A nanobody against a Micromonospora peptidoglycan binding-like protein, change by change

The target is a peptidoglycan binding-like domain-containing protein from Micromonospora, and the sequence shown may be one domain of it: MRFGIALALSASMLFAGTPAVASPISVNALSTCNNWRSYNGADVPSYGTNVSCVLRRGNTGKGVFQLQVTMNVCYDYVLAIQGVYPLTADSQFGPSTEKAFRAVQRAVGVTDDGVYGPTTREAMLHQGSNGTGCKWV
The binder is a nanobody, numbered like the target sequentially along the chain shown, and it starts as: EVQLVESGGGLVQPGGSLRLSCTASGMISSINIMGWYRQAPGNQRELAATINSRGRTYYADSVKGRFTISRDKNTVYLQMNSLKPEDTAVYYCHLQAKGDGGRARVYWGQGTQVTVSS

In silico complex, binder last:
């Protein structure tokens, strides 16, 4: 008979725990960007040679410095509107850097969670290497 | 040279609607961001809405639910519904796009006045 079979899932869930196989790598698994490198013609925050890294409130170092410079160079209008231009490029991801960065995230149409990671990297411009303007990566 | 041409502003009563449009012309190879900023008299220019090349949108809290941004190639639209006197401002089209030599540049329209009657 064509009865709608509501498959009651007798999931015999004597749970051995379902592994999260092939899950996307979360930003929490990525290293903090501790440097920068030239990547696709732009100066991009990196962990070693890997541009898949994160920056957030509380981080320090060369990765933060390069993010601060990029925002001043490529998003000066965004920062000015928020009252944080010019941003002090002090290598410290503090309150002003977070305010500036969230505004940049909004301007480029990504979630303004204050976390620089691969999604925001792909959506924003970066300072061009050797003074060559602003570029996507 | 790239030029932005805005249209659709005007005078409207509270509760009314307007649709702004902005068309980019000239040598543009790819567009990362299109959007609308606005500036009321005596205030700083503020972001109203953006749309990126992947279709992700952002709206300022003051316009969310009433304004809708959309794009078609080199033209961006702002549908503004349920307009309030507080929406009175000059609206500036904004474009961030790859131009000459592969360098990204920011372009602004000349602005279009929206006045919600008061």
């Amino acid at each position: 008979m064509r009865f709608g079979i509501a498959l009651a899932l007798s999931a015999s869930m004597l749970f051995a725990g379902t592994p999260a196989v092939a899950s996307p790598i979360s930003v929490n698994a990525l290293s903090t960007c501790n440097n920068w490198r030239s990547y696709n013609g732009a100066d991009v925050p990196s962990y070693g040679t890997n541009v898949s890294c994160v920056l957030r409130r509380g981080n320090t170092g060369k990765g933060v410095f390069q993010l601060q410079v990029t925002m001043n160079v490529c998003y000066d209008y965004v920062l000015a509107i928020q009252g944080v231009y010019p941003l002090t490029a002090d290598s410290q991801f503090g309150p002003s850097t977070e305010k500036a960065f969230r505004a940049v995230q909004r301007a480029v149409g990504v979630t303004d969670d204050g976390v620089y990671g691969p999604t925001t990297r792909e959506a924003m411009l970066h300072q061009g290497s050797n003074g060559t303007g602003c570029k996507w990566v | 040279e790239v030029q932005l041409v805005e249209s659709g502003g005007g005078l409207v009563q509270p509760g009314g609607s307007l649709r702004l449009s902005c068309t980019a012309s000239g040598m543009i190879s790819s567009i990362n961001i299109m959007g609308w900023y606005r500036q009321a008299p005596g205030n700083q220019r503020e972001l109203a809405a953006t749309i990126n090349s992947r279709g992700r949108t952002y709206y300022a809290d003051s316009v969310k639910g009433r304004f809708t941004i959309s794009r078609d190639k080199n033209t961006v639209y702002l549908q503004m519904n349920s307009l309030k006197p507080e929406d009175t401002a000059v609206y500036y089209c904004h474009l961030q796009a790859k131009g000459d030599g592969g360098r990204a540049r920011v372009y602004w329209g000349q602005g279009t006045q929206v006045t919600v009657s008061s």
Every structure and every effect described here is computed by a structure prediction model and its interface score; none has been confirmed by experiment.

The first variant combines Arg103Tyr, Ala104Pro and Val106Phe, all in CDR3. Together they are predicted to be strongly favorable for binding. Arg103 only grazes the target's Thr132 and Cys134, whereas Tyr103 packs against Val73 and Gly133. Pro104 adds contacts with Cys74 and Cys134 to the one Ala104 has with Leu125, but the backbone hydrogen bond to Cys134 is gone. Phe106 reaches Tyr75 and Val78 as well as Tyr77. Larger, less polar side chains probably suit this surface, though the three effects can't be separated. All three changes carry forward into the baseline, the best design so far, against which each new variant is compared.

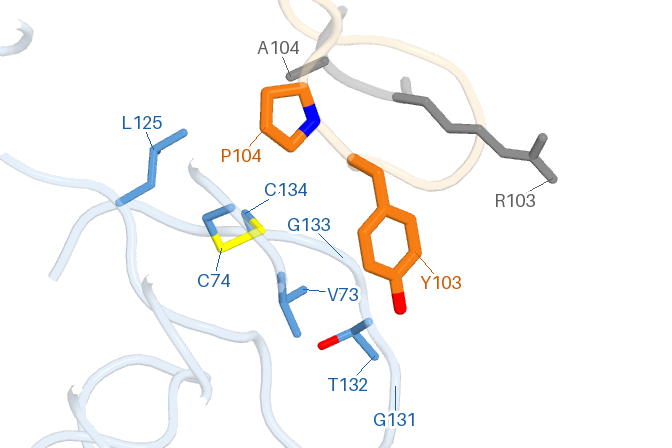
Arg103Tyr and Ala104Pro near target residues Val73, Cys74, Leu125 and Cys134, with the old side chains gray, the new ones orange and the target's residues blue. Only one of the repeated predictions is pictured each time, with dashes for its possible hydrogen bonds; the text goes by what most predictions agree on, which may be fewer bonds.

Next come Thr50Gly in CDR2 and Tyr103His and Phe106Pro in CDR3. The modelled binding is much weakened relative to the baseline. In the baseline, the Thr50 side chain hydrogen-bonds to the backbone of the target's Arg106 and packs on Ala107, while Tyr103 and Phe106 cover Val73, Gly133 and the Tyr75 to Val78 stretch. The model finds no reliable placement for the variant, so its contacts can't say which change matters most. The baseline stays.

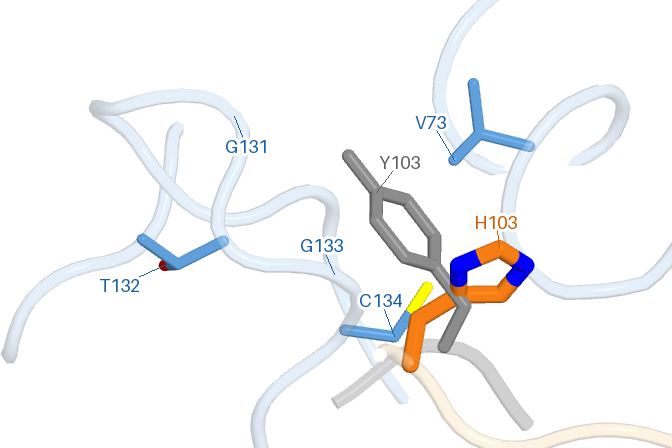
Tyr103His near target residues Val73, Gly131, Gly133 and Cys134.

Another variant brings together Tyr58Leu in CDR2 with Gly101Phe and Phe106Met in CDR3. Its predicted grip on the target loosens greatly. The binder settles in a different pose: Leu58 leaves Arg106 and Gly109 for Ala80 and Tyr85, Met106 sits against Thr88 and Asp90 instead of the tyrosine patch, and the backbone of Phe101 hydrogen-bonds to the target's Lys62. Losing two aromatic side chains may help dislodge the original arrangement, but the set can't be untangled. The baseline is unchanged.

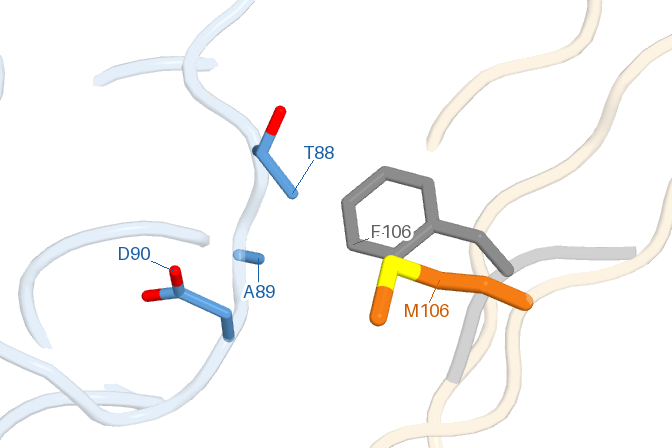
Phe106Met near target residues Thr88, Ala89 and Asp90.

Lys98Gln is a single change in CDR3. Scored against the baseline, its binding is predicted to be better. Lys98 has no lasting contact with the target, while the Gln98 side chain hydrogen-bonds to the backbone of Cys134. A neutral amide that can hydrogen-bond is probably more useful here than a charged amine with no partner. Nearby, Thr50 shifts its hydrogen bond from the backbone of Arg106 to that of Ala107. Gln98 joins the baseline.

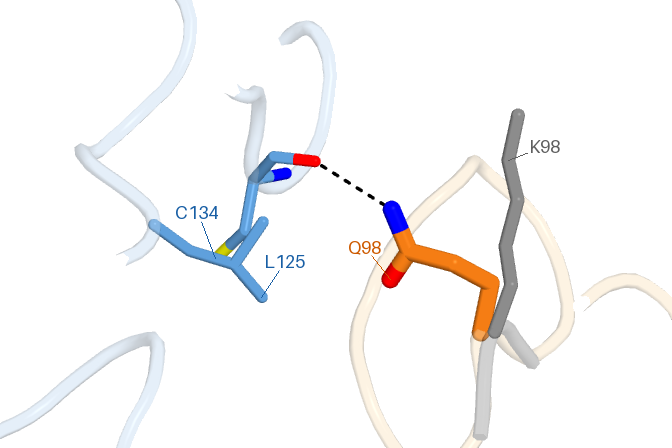
Lys98Gln near target residues Leu125 and Cys134.

Ser53Tyr, in CDR2, puts a large aromatic ring where a small side chain only brushes the target's Trp136. In this binder, the change is expected to reduce binding. Tyr53 does pack on Trp136, but Arg54 gives up its own packing there, and Asn52 no longer packs on Val108. The bulky ring probably takes its contact at its neighbors' expense. Ser53 stays in the baseline.

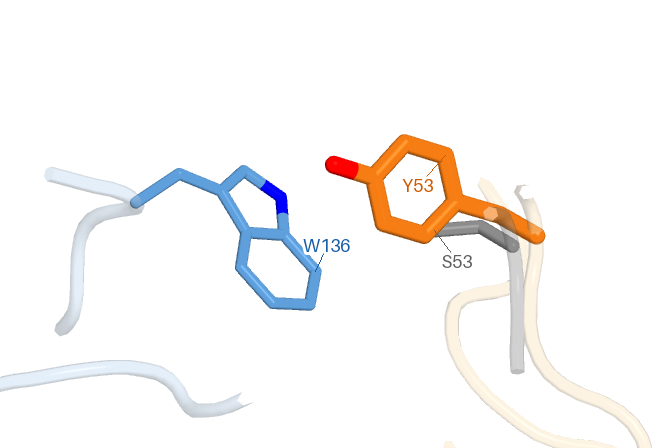
Ser53Tyr near target residue Trp136.

Gly102Val, in CDR3, adds a branched side chain at a glycine whose backbone pairs with that of Cys134. With Val102 in place, predicted binding stays about level. The backbone pairing goes, as do the hydrogen bonds from Gln98 to Cys134 and from Tyr103 to Gly131. In return, Val102 packs on Thr132 and Tyr103 packs on Cys134. New nonpolar contact may roughly offset the lost hydrogen bonds. The change isn't carried forward.

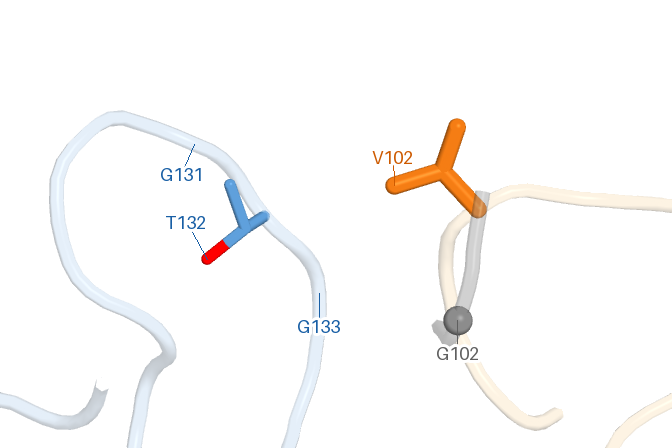
Gly102Val near target residues Gly131, Thr132 and Gly133.

Thr57Pro in CDR2 is tried alongside Gln98Ser and Tyr103Arg in CDR3. The combination is predicted to be highly unfavorable for binding. Before the changes, Gln98 and Tyr103 hydrogen-bond to the backbone of Cys134 and Gly131, and Tyr103 also packs on Val73 and Gly133; Thr57 only skims Gly109. No trustworthy pose comes out for the variant, so the contacts leave the cause open. The baseline keeps all three original residues.

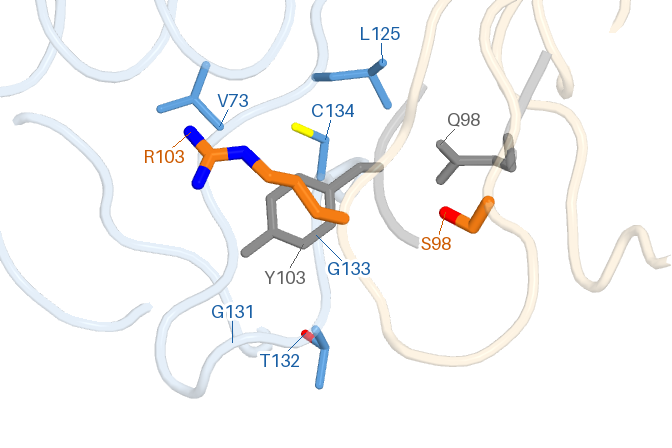
Tyr103Arg and Gln98Ser near target residues Val73, Leu125, Gly131 and Cys134.

Phe106Ser swaps an aromatic ring in CDR3 for a small polar side chain. Computed binding is improved relative to the baseline. Ser106 keeps its contact with Tyr77 but gives up Tyr75 and Val78. Meanwhile, His94 and Gln96 now pack on Tyr77 too. The smaller side chain may leave room for these neighbors, which would make up for the lost ring. Ser106 enters the baseline.

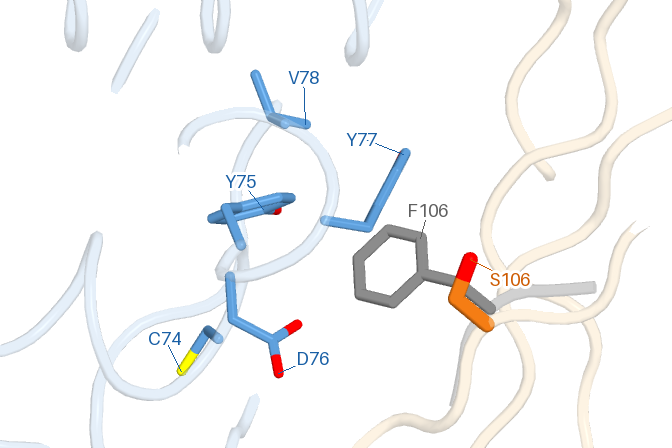
Phe106Ser near target residues Cys74, Tyr75, Tyr77 and Val78.

Ser53Asp returns to CDR2, this time with a negative charge. The variant's modelled grip on the target loosens. Asp53 touches Trp136 as lightly as serine does, but Arg54 again stops packing on that tryptophan. As with tyrosine at this position, the disturbed neighbor may account for the loss. Pro104 gains contact with Leu125, which evidently isn't enough. Ser53 remains.

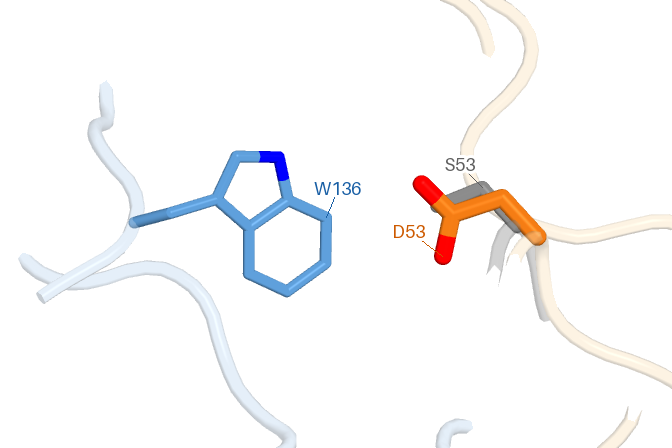
Ser53Asp near target residue Trp136.

Arg54Leu and Tyr58Lys in CDR2 are combined with Ser106Asn in CDR3. Against the baseline, the variant's binding is predicted to be worse. Lys58 stays on Arg106 and forms a salt bridge with the target's Asp112, and Asn106 still packs on Tyr77. Leu54, however, loses both the hydrogen bond to the backbone of Glu122 and the packing on Trp136. Leucine can't hydrogen-bond through its side chain, which may outweigh the new salt bridge. None of the three is kept.

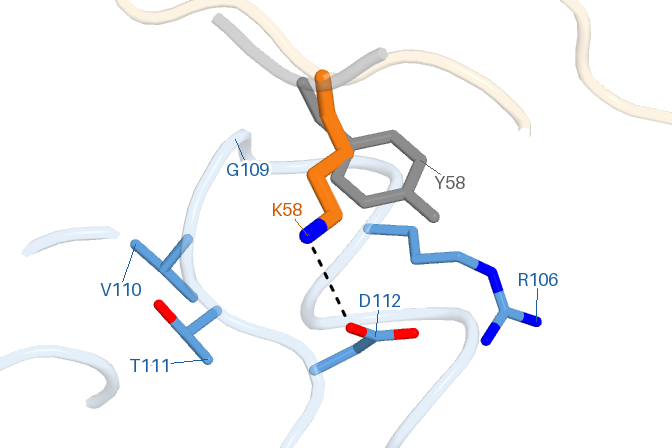
Tyr58Lys near target residues Arg106, Gly109 and Asp112.

His94Phe, in CDR3, trades one aromatic ring for another. In this binder, it is predicted to reduce binding sharply. Both side chains pack on the target's Tyr77, so the listed contacts don't explain the drop. Phenylalanine does lack histidine's polar nitrogens, and that could be the difference. His94 stays.

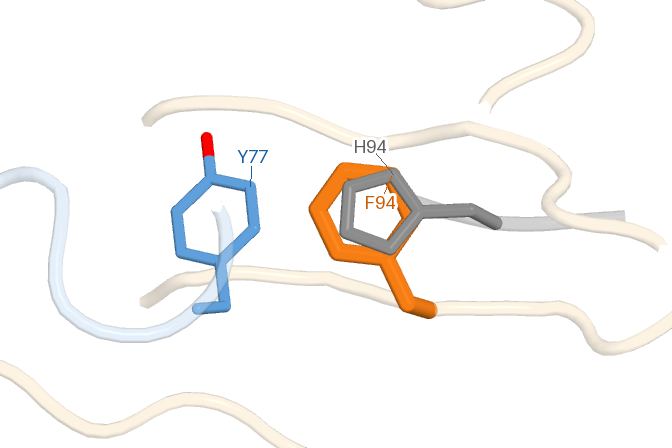
His94Phe near target residue Tyr77.

Arg54Gly and Arg56Lys in CDR2 come with Ser106Gly in CDR3. With all three in place, predicted binding falls steeply. In the baseline, Arg54 holds the backbone of Glu122 and packs on Trp136, Arg56 packs on Gly109 and Val110, and Ser106 sits on Tyr77. The variant has no dependable pose to compare with this, so the loss can't be assigned. The baseline carries on as it was.

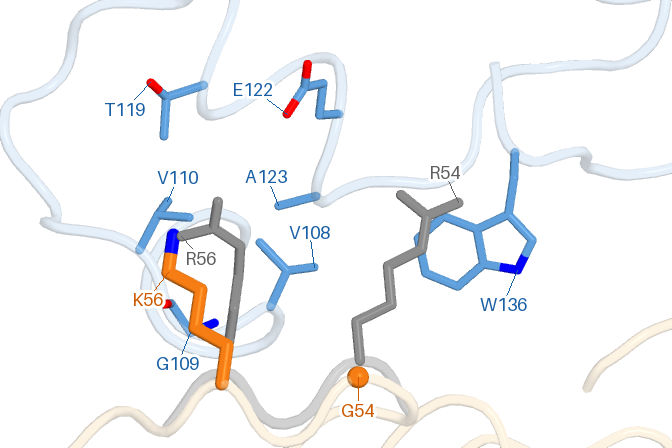
Arg56Lys and Arg54Gly near target residues Gly109, Val110, Glu122 and Trp136.

Asn32Val in CDR1 is paired with Thr50Ala and Thr57Ile in CDR2. The set is predicted to be very unfavorable for binding. Val32 moves from Trp136 to Leu125, and Ile57 touches Gly109 as faintly as threonine did. Ala50 has no hydroxyl, so the hydrogen bonds to the backbone of Arg106 and Ala107 disappear, a likely part of the loss, though not one this variant isolates. All three original residues stay.

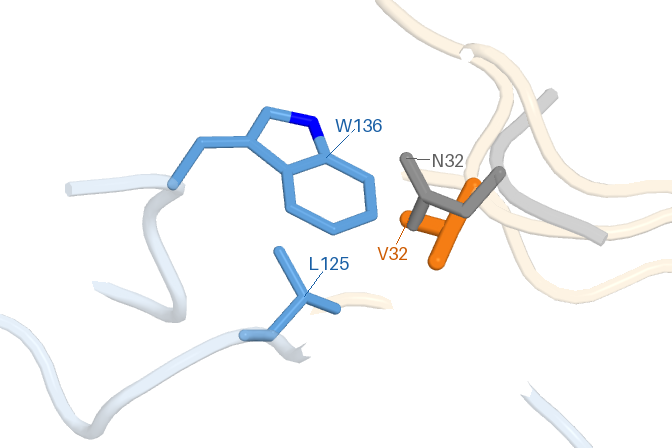
Asn32Val near target residues Leu125 and Trp136.

Ile33Leu in CDR1 joins Gln96Leu and Gly102Val in CDR3. The computed binding is much weakened relative to the baseline. Ile33 normally packs on Ala107, and the Gln96 side chain hydrogen-bonds to the backbone of Cys74 while packing on Tyr77. Leu96 can't make that hydrogen bond, but with no reliable pose its share of the loss is unknown. Gly102Val alone was about neutral in an earlier baseline. Nothing is carried forward.

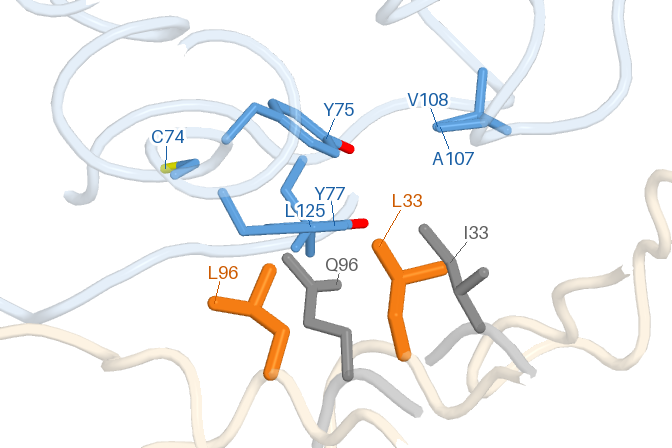
Gln96Leu and Ile33Leu near target residues Cys74, Tyr77 and Ala107.

Asn32Asp in CDR1, Thr50Ser in CDR2 and Gly101Arg in CDR3 make up another variant. Its predicted grip on the target loosens. Ser50 keeps both backbone hydrogen bonds but not the packing on Ala107, which fits its missing methyl group. Asp32 still packs on Trp136, and Arg101 still only skims Thr132 and Gly133. Gln98 loses its hydrogen bond to Cys134. Which change is responsible remains unclear, and the baseline stands.

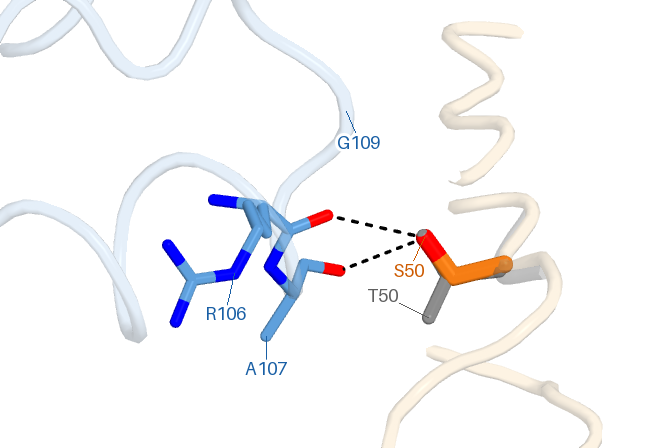
Thr50Ser near target residues Arg106, Ala107 and Gly109.

Arg54Asp and Thr57Ala in CDR2 are tested with Tyr103Arg in CDR3. Scored against the baseline, binding is predicted to be far worse. Asp54 has no lasting target contact, so the links to Glu122 and Trp136 vanish. Arg103 merely grazes Gly133, without tyrosine's packing on Val73 or its hydrogen bond to Gly131. Two anchors fail together, probably the main cost, since Ala57 touches Gly109 much as threonine did. The baseline is unchanged.

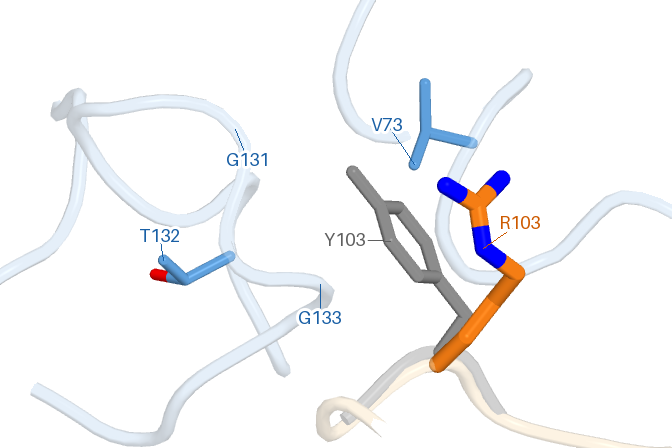
Tyr103Arg near target residues Val73, Gly131 and Gly133.

Tyr58Phe in CDR2 accompanies Gly102Trp and Tyr103Arg in CDR3. In this binder, the trio is expected to reduce binding. Phe58 keeps its packing on Arg106. Trp102 packs on Val73 but gives up the backbone pairing with Cys134, and Arg103 gains a salt bridge with the target's Asp76 while losing its hold on Gly131 and Gly133. The new charge pair apparently doesn't cover those losses. The original residues stay.

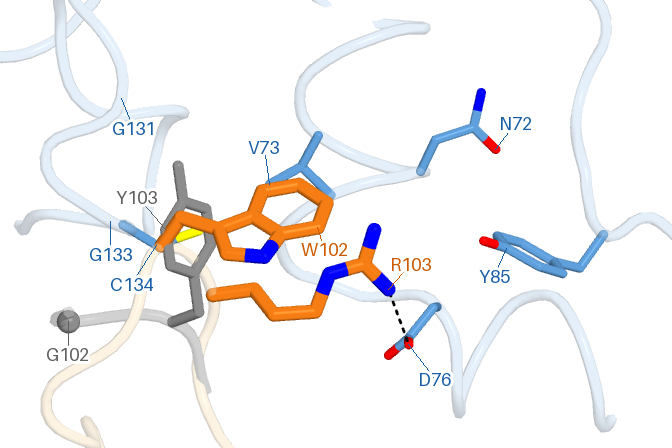
Tyr103Arg and Gly102Trp near target residues Val73, Asp76, Gly131 and Cys134.

His94Lys replaces the CDR3 histidine with a flexible, positively charged side chain. With Lys94 in place, predicted binding falls sharply. His94 packs on Tyr77, but the variant has no dependable pose to show what lysine does instead. Histidine is both aromatic and polar; phenylalanine keeps only the first trait and lysine only the second, which may be why neither substitutes well. His94 stays in the baseline.

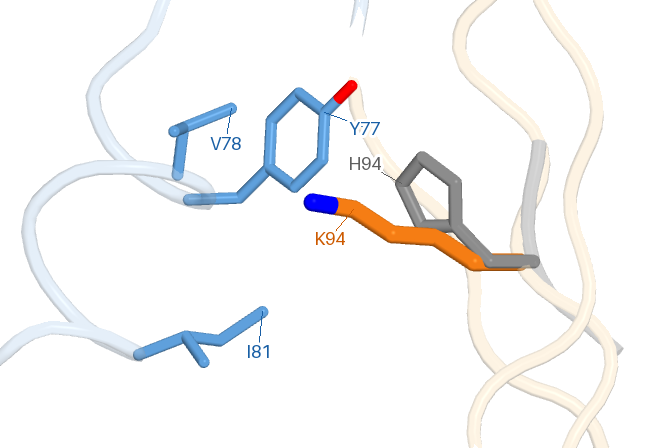
His94Lys near target residues Tyr77, Val78 and Ile81.

The best design overall therefore carries Gln98, Tyr103, Pro104 and Ser106, and its predicted binding is far better than the starting design's: EVQLVESGGGLVQPGGSLRLSCTASGMISSINIMGWYRQAPGNQRELAATINSRGRTYYADSVKGRFTISRDKNTVYLQMNSLKPEDTAVYYCHLQAQGDGGYPRSYWGQGTQVTVSS

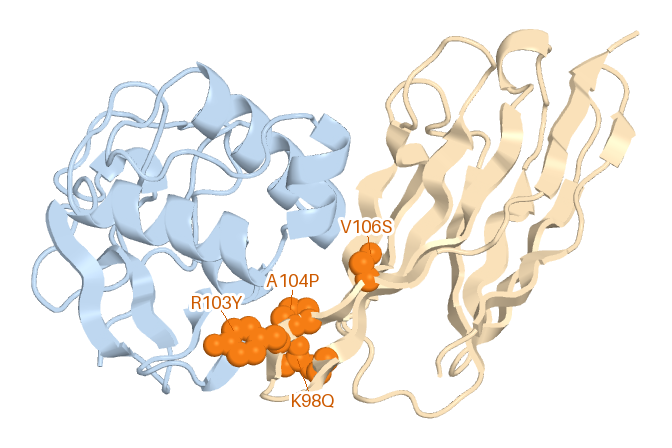
The whole complex, with the target in pale blue, the binder in pale orange and the side chains that differ from the start as orange spheres.

What does this target want from a binder? The predictions favor a CDR3 that fits closely around Tyr77 and the strand at Gly131 to Cys134. His94 is the clearest requirement, as both single replacements are costly. At 98, glutamine is favored over lysine, and at 106, a small serine over phenylalanine. Tyr103 looks valuable for packing on Val73 and Gly133, and every variant that replaces it loses, though always alongside other changes. Pro104 arrived with Tyr103, so its own contribution is unknown. Position 102 tolerates valine when changed alone, at least in an earlier baseline.

In CDR2, the predictions favor keeping Ser53 small and uncharged beside Arg54, since tyrosine and aspartate each weaken binding alone. Arg54 itself, which reaches Glu122 and Trp136, and Thr50, which combines hydrogen bonds to the backbone of Arg106 and Ala107 with packing on Ala107, both look worth keeping, but their replacements were tried only in combinations. The main things to avoid are bulk or charge that disturbs a neighboring contact, and giving up an established anchor for a new salt bridge: Lys58 and Arg103 each form one, yet the variants carrying them are still predicted to bind less well.